# Mutating a minibinder against MESH1

The target is guanosine-3',5'-bis(diphosphate) 3'-pyrophosphohydrolase MESH1.

Target sequence: MSSDSVLLLETAHFAAEKHKNQRRKDPEGTPYINHPIGVARILSHEGGVTDIEVLQAALLHDTVEDTDTSFAELEAAFGPKVARIVREVTDDKTLAKQERKRQQVEHAPHCSHQAKLVKLADKLYNLRDLNRCTPTGECFCGY

Starting binder sequence: SAQMARLRRRAAADLQLALQKWGSVRGVRRATVRVRDGLFNARLVDNRGNVYLFEDYDSTGDLYEDAMDFLDRNQ

All structures and binding effects described here are computed predictions, and none has been measured.

1. What do p.Arg8Leu in helix 1 and p.Phe40Tyr in strand 2 do to the starting binder? Result: Predicted binding is reduced, and the starting design stays. Leu8 rests against target Leu120, which arginine only grazed, while the ring at binder position 40 remains marginal to that residue. The added hydrophobic contact does not explain the decline.

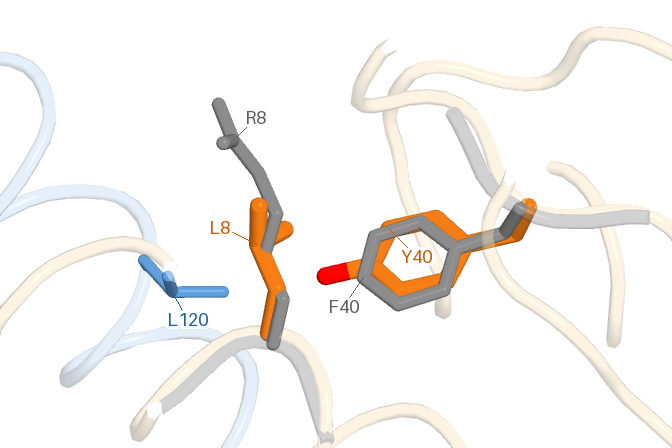
Mutations p.Arg8Leu and p.Phe40Tyr near target Leu120, with old side chains gray, new ones orange and target residues blue. In every panel, a dashed line is a polar contact in that particular model; the description keeps to bonds found in a majority of the models.

2. How does the binder fare with p.Gly61Phe and p.Asp62Gln, both in helix 2? Result: Predicted affinity falls sharply, and neither is kept. Phe61 reaches target Tyr143, but neutral Gln62 gives up aspartate's salt bridge to target Arg100 and its contact with Lys97. Binder Asp66 also loses its salt bridge to target Lys97. Lost charge pairing is a plausible cause, though the added bulk may contribute.

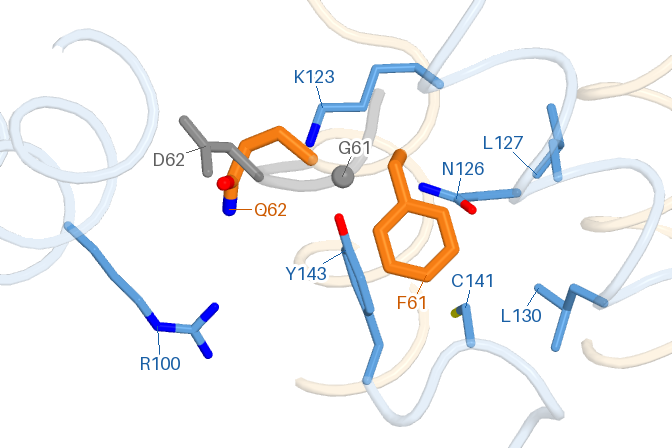
Mutations p.Gly61Phe and p.Asp62Gln, with target residues including Arg100, Leu127 and Tyr143.

3. What is the effect of p.Trp22Phe in helix 1? Result: It is predicted to stabilize the complex, giving a new best design so far. Phenylalanine keeps tryptophan's contacts with target Leu130, Cys133, Thr134 and Pro135 but cannot donate its hydrogen bond to the Leu130 backbone. Binder Leu17 also comes against target Asn131. The smaller ring may fit this largely nonpolar patch well enough to outweigh the lost bond.

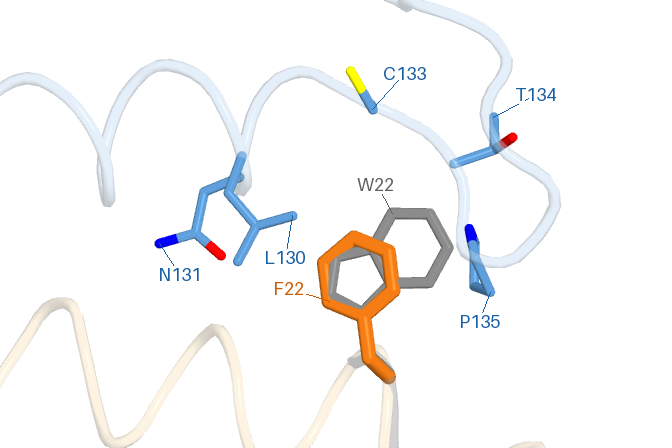
Mutation p.Trp22Phe beside target Leu130, Cys133, Thr134 and Pro135.

4. What follows from p.Ser1Lys at the N-terminus and p.Leu17Phe in helix 1? Result: This mutant is predicted to bind worse and is set aside. Ser1 hydrogen-bonds to target His113, which lysine merely brushes, while Phe17 meets target Asn131 as leucine did. The missing bond may matter, but the mutations are not tested separately.

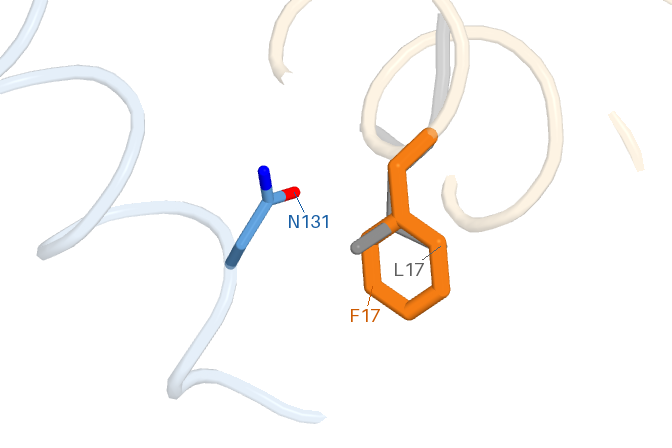
Mutation p.Leu17Phe next to target Asn131.

5. How does p.Asp58Tyr, in the loop before helix 2, affect the complex? Result: Predicted binding is essentially unchanged, so Asp58 stays. Tyrosine preserves the backbone hydrogen bond and packing with target Gln104, and also touches and hydrogen-bonds to target Lys119. These extra contacts bring no evident benefit.

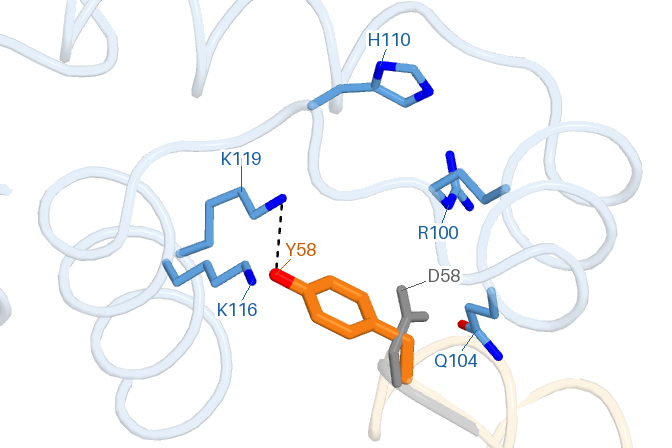
Mutation p.Asp58Tyr among target residues including Gln104 and Lys119.

6. What happens when p.Leu7Val and p.Phe22Arg in helix 1 join p.Asp62Asn in helix 2? Result: The set is predicted to be strongly deleterious and is dropped. The shorter Val7 keeps target Leu120 but no longer reaches Glu46 or Gly47. Arg22 trades packing against target Cys133 and Thr134 for hydrogen bonds to the nearby target backbone, and Asn62 loses the salt bridge to target Arg100. Reduced packing and the lost charge could both contribute.

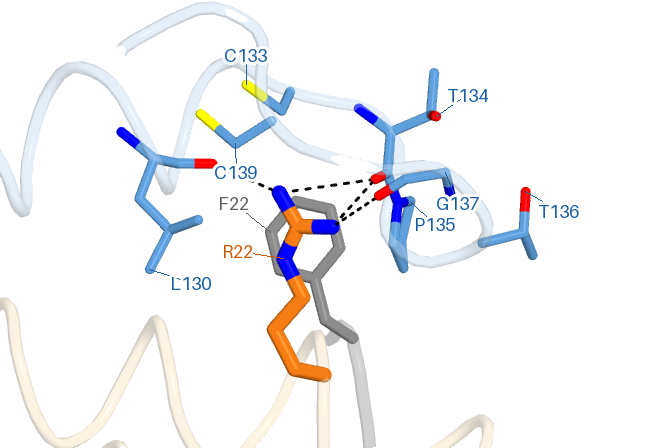
Mutation p.Phe22Arg with target Leu130, Thr134, Pro135 and Gly137.

7. How do p.Met4Leu, p.Asp14Gln and p.Leu17Arg act together in helix 1? Result: Predicted affinity rises, and all three are carried forward. Leu4 retains methionine's contacts with target His113, Lys116 and Leu117, and Arg17 still lies against target Asn131. Gln14 replaces a salt bridge to target Arg128 with packing and adds a hydrogen bond to Asn131. A neutral amide may suit this spot beside target Leu124 and Leu127, though no single mutation can be credited.

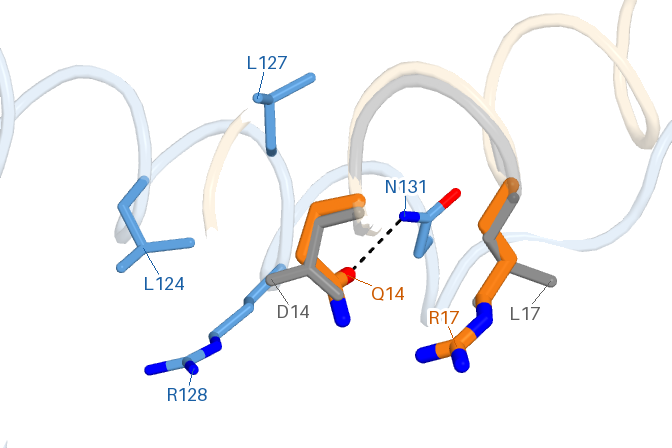
Mutations p.Asp14Gln and p.Leu17Arg facing target Leu124, Leu127, Arg128 and Asn131.

8. What does p.Gln3Ser do near the start of helix 1? Result: It is predicted to be neutral, and Gln3 remains. Glutamine hydrogen-bonds to the backbone of target Gly48 and touches Val49, whereas serine bonds to the backbone of target Gly47. One polar contact apparently substitutes for the other.

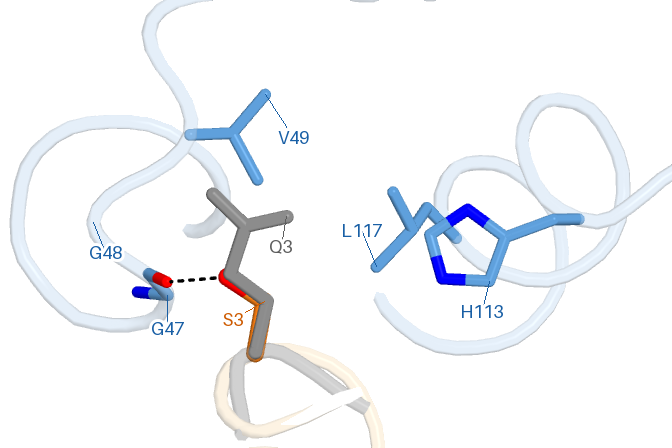
Mutation p.Gln3Ser near target Gly47, Gly48 and Val49.

9. What comes of p.Arg10Leu in helix 1 with p.Val25Pro in the following loop? Result: Predicted affinity holds about level, and the pair is not adopted. Leu10 still touches target Glu46 and Leu124 but lacks arginine's salt bridge to Glu46. Pro25 meets target Pro135 as valine did. The salt bridge therefore seems dispensable.

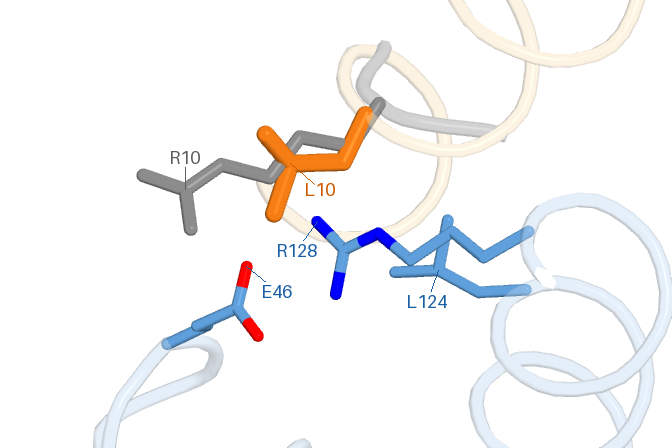
Mutation p.Arg10Leu with target Glu46, Leu124 and Arg128.

10. How does a mutant with p.Leu15Val in helix 1 and p.Asp58Asn in the loop before helix 2 compare? Result: It is predicted to bind worse than the best design so far and is discarded. Val15 keeps contact with target Leu127, while Asn58 exchanges a backbone hydrogen bond to target Gln104 for a side-chain bond and packing. These contacts offer no clear explanation.

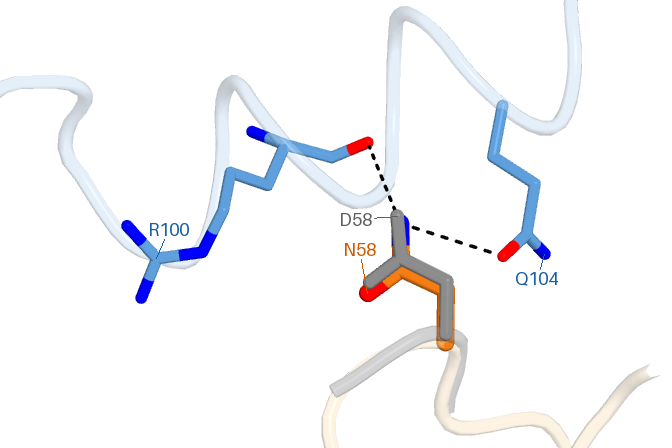
Mutation p.Asp58Asn beside target Arg100 and Gln104.

11. What if p.Leu7Gln and p.Lys21Ser in helix 1 accompany the loop mutation p.Val25Met? Result: Predicted binding is greatly reduced, and none is retained. The mutant cannot be placed reliably on the target, so its contacts are unknown. Previously, Leu7 lay against target Glu46, Gly47 and Leu120, Lys21 bonded to the backbone of target Asn131 and Cys133, and Val25 touched target Pro135. A polar Gln7 and a short Ser21 could loosen both ends of the helix.

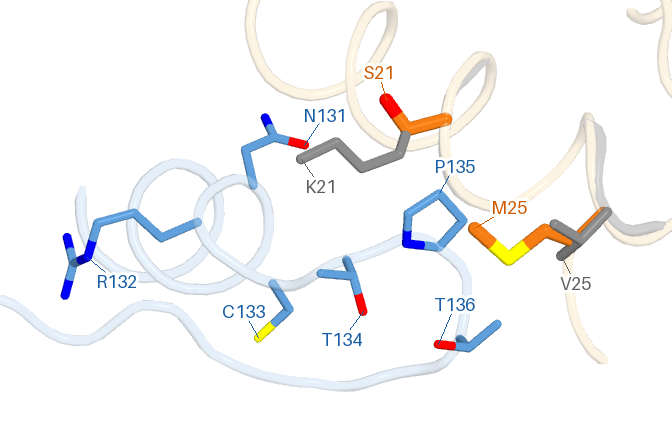
Mutations p.Lys21Ser and p.Val25Met, overlaid on the earlier design's pose near target Asn131, Cys133 and Pro135.

12. What does p.Arg10Leu in helix 1 do alongside p.Gly38Ile in the loop before strand 2? Result: The pair is predicted to be beneficial and enters the best design so far. Where glycine made no lasting contact, Ile38 nestles among target Ala108, Cys111, Lys116, Lys119 and Leu120, and binder Asp37 gains a salt bridge to target Lys116. Leu10 keeps target Leu124 but leaves Glu46. Since p.Arg10Leu was part of neutral mutant 9, the new hydrophobic packing at position 38 is the likelier source of the gain, although it is not tested alone.

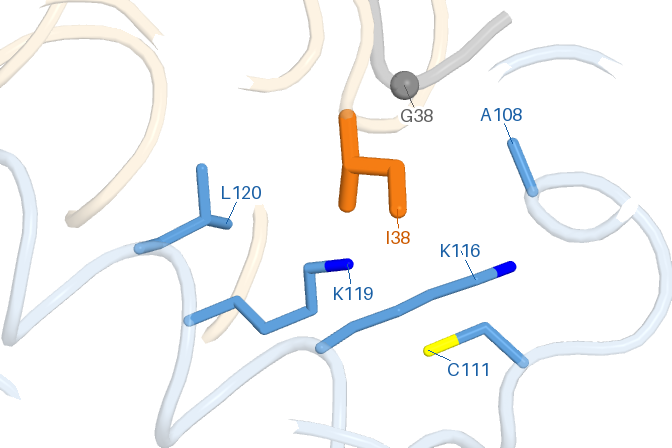
Mutation p.Gly38Ile amid target Ala108, Cys111, Lys116, Lys119 and Leu120, with the old binder overlaid on the new pose.

13. What is the consequence of p.Tyr57His in strand 3? Result: Predicted binding stays about the same, so Tyr57 is kept. Histidine leans on target Lys101 as tyrosine did and adds a hydrogen bond to it, while binder Asp62 loses its salt bridge to target Arg100. The changes may offset each other, or each may matter little alone.

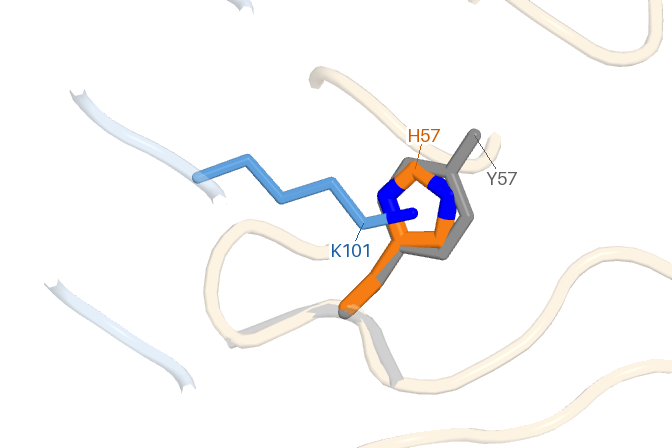
Mutation p.Tyr57His next to target Lys101.

14. How does the complex respond to p.Phe40Asp in strand 2 and p.Asp62Gln in helix 2? Result: They are predicted to destabilize it severely and are rejected. Phe40 lay against target Leu120 and Lys123, and Asp62 engaged target Lys97 and Arg100, but neither replacement holds a stable contact. The binder shifts, bringing its Leu53 against target Lys101, Gln104 and Val105. Losing both an aromatic surface and a charge pair probably undermines the earlier arrangement.

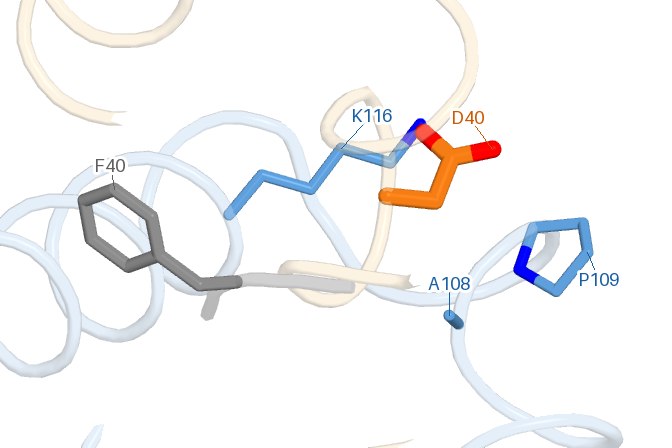
Mutation p.Phe40Asp near target Ala108, Pro109 and Lys116, with the old binder overlaid on the new pose.

15. What do p.Gln3Pro and p.Leu4Ile change early in helix 1? Result: The pair is predicted to be neutral and is not carried forward. Pro3 loses the hydrogen bond to the backbone of target Gly48, while Ile4 maintains leucine's contacts with target His113, Lys116 and Leu117. Proline is often tolerated in a helix's first turn, which may apply here.

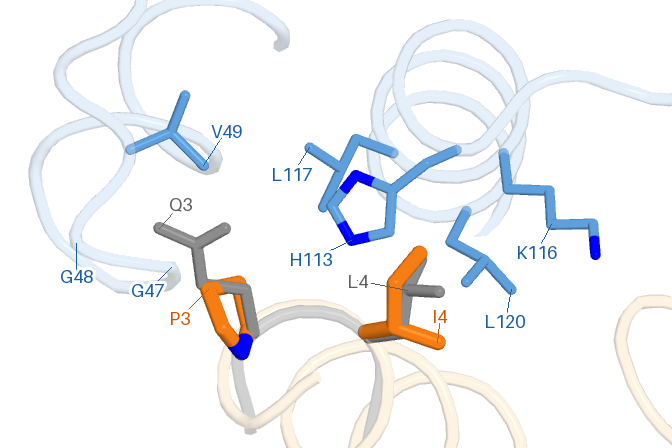
Mutations p.Leu4Ile and p.Gln3Pro near target Gly48, Val49, His113, Lys116 and Leu117.

16. What is the combined effect of p.Leu10Tyr in helix 1, p.Asp37Asn in a loop and p.Asp62Asn in helix 2? Result: Predicted affinity falls, and the set is dropped. Tyr10 keeps contact with target Leu124. Asn37 still touches target Lys116 but cannot form aspartate's salt bridge, and Asn62 disengages from target Lys97 and Arg100. Removing acids opposite basic residues plausibly costs more than a new bridge from binder Asp56 to target Lys123 returns.

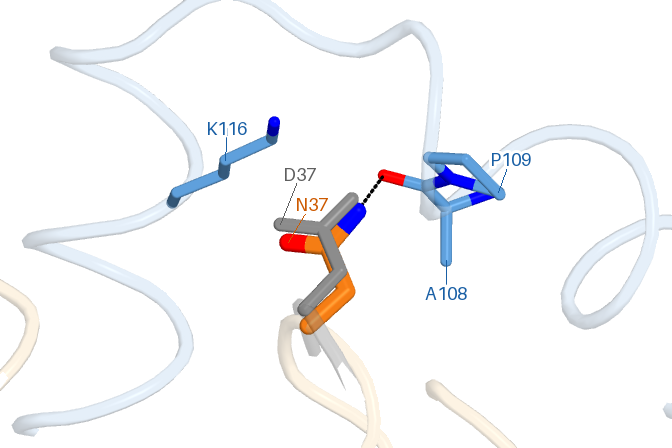
Mutation p.Asp37Asn with target Ala108, Pro109 and Lys116.

17. Where do p.Ala11Gly in helix 1 and p.Glu55Pro in strand 3 leave the design? Result: The mutant is predicted to bind far worse and is not kept. Position 11 only skims the target with either residue. Pro55 loses the backbone hydrogen bond to target Lys101, and binder Gln14, Arg17 and Lys21 lose contacts around target Asn131 and Cys133. Glycine tends to loosen helices and proline lacks a backbone NH, so either could disturb the binder's shape.

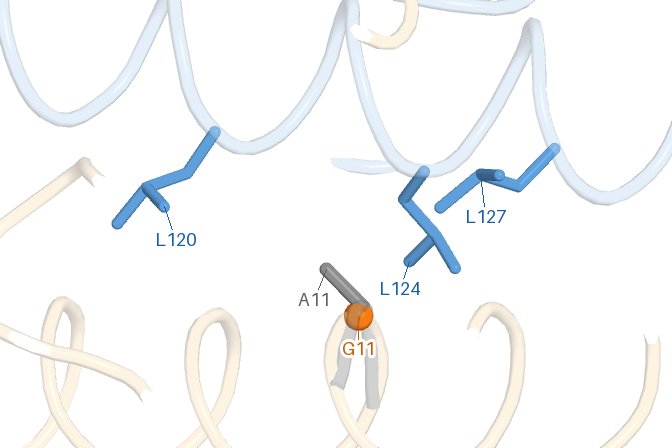
Mutation p.Ala11Gly opposite target Leu120, Leu124 and Leu127.

18. How do p.Leu4Val and p.Ala18Gln in helix 1 fare with p.Glu55Asp in strand 3? Result: They are predicted to be deleterious, so the best design so far stands. Val4 no longer reaches target Lys116, while Asp55 preserves the backbone bond to target Lys101. Gln18 bonds to the backbone of target Leu127 and touches Leu130, but binder positions 14, 17 and 18 lose interactions with target Asn131. The larger residue at 18 may crowd this region.

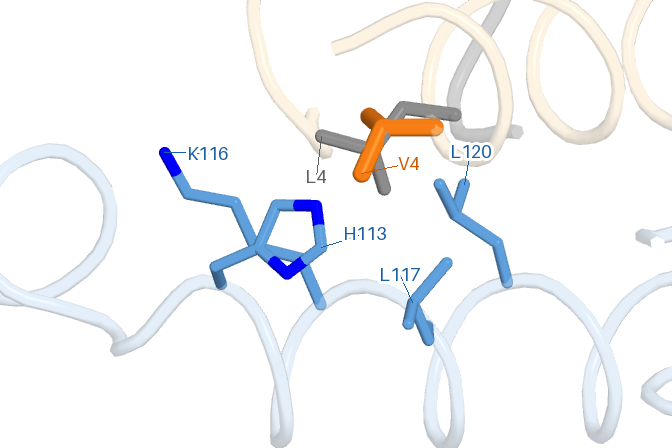
Mutation p.Leu4Val beside target His113, Lys116, Leu117 and Leu120.

19. What happens with p.Gln14Arg in helix 1, p.Phe40Val in strand 2 and p.Glu65Tyr in helix 2? Result: Predicted affinity drops steeply, and none is adopted. No trustworthy model of the complex emerges, leaving only the old contacts as a guide. Gln14 bonded to target Asn131 beside Arg128, which might repel an arginine. Valine offers less surface than Phe40 did to target Leu120 and Lys123, while Glu65 had only glancing contacts.

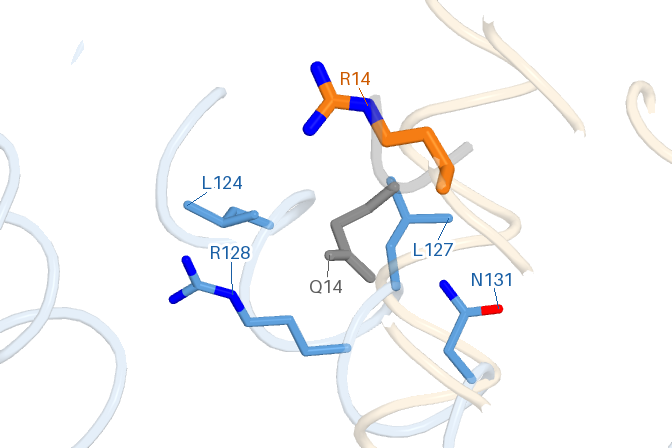
Mutation p.Gln14Arg, overlaid on the earlier design's pose near target Leu124, Leu127, Arg128 and Asn131.

The best design overall is mutant 12, which carries p.Met4Leu, p.Arg10Leu, p.Asp14Gln, p.Leu17Arg, p.Trp22Phe and p.Gly38Ile. It is predicted to bind far better than the starting design, and its interface is modelled with confidence.

Final binder sequence: SAQLARLRRLAAAQLQRALQKFGSVRGVRRATVRVRDILFNARLVDNRGNVYLFEDYDSTGDLYEDAMDFLDRNQ

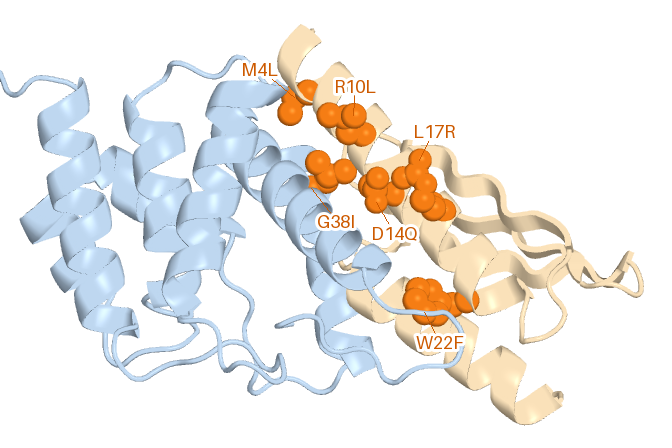
The final complex, with the target pale blue, the binder pale orange and side chains that differ from the start as orange spheres.

Against MESH1, the predictions favor hydrophobic side chains along the target's stripe of Leu117, Leu120, Leu124 and Leu127. Binder Leu4, Leu7, Leu10, Leu15 and Phe40 supply these, with isoleucine tolerated at position 4, and Ile38 extends the packing toward target Ala108 and Cys111. At binder position 22, facing target Leu130 and Pro135, phenylalanine is preferred to tryptophan, the only gain traced to a lone mutation.

Around this core, the favored design places Gln14, a small Ala18 and Lys21 where they can hydrogen-bond to target Asn131. Its acidic Asp37, Asp62 and Asp66 pair with target Lys116, Arg100 and Lys97, respectively. Binder positions 3 and 57 appear more permissive.

The predictions disfavor mutants that shrink Leu7 or make it polar, replace Phe40, neutralize Asp62, or put glycine in the middle of helix 1 and proline in strand 3. Each of these warnings rests on mutations made in combination, so the individual costs remain uncertain.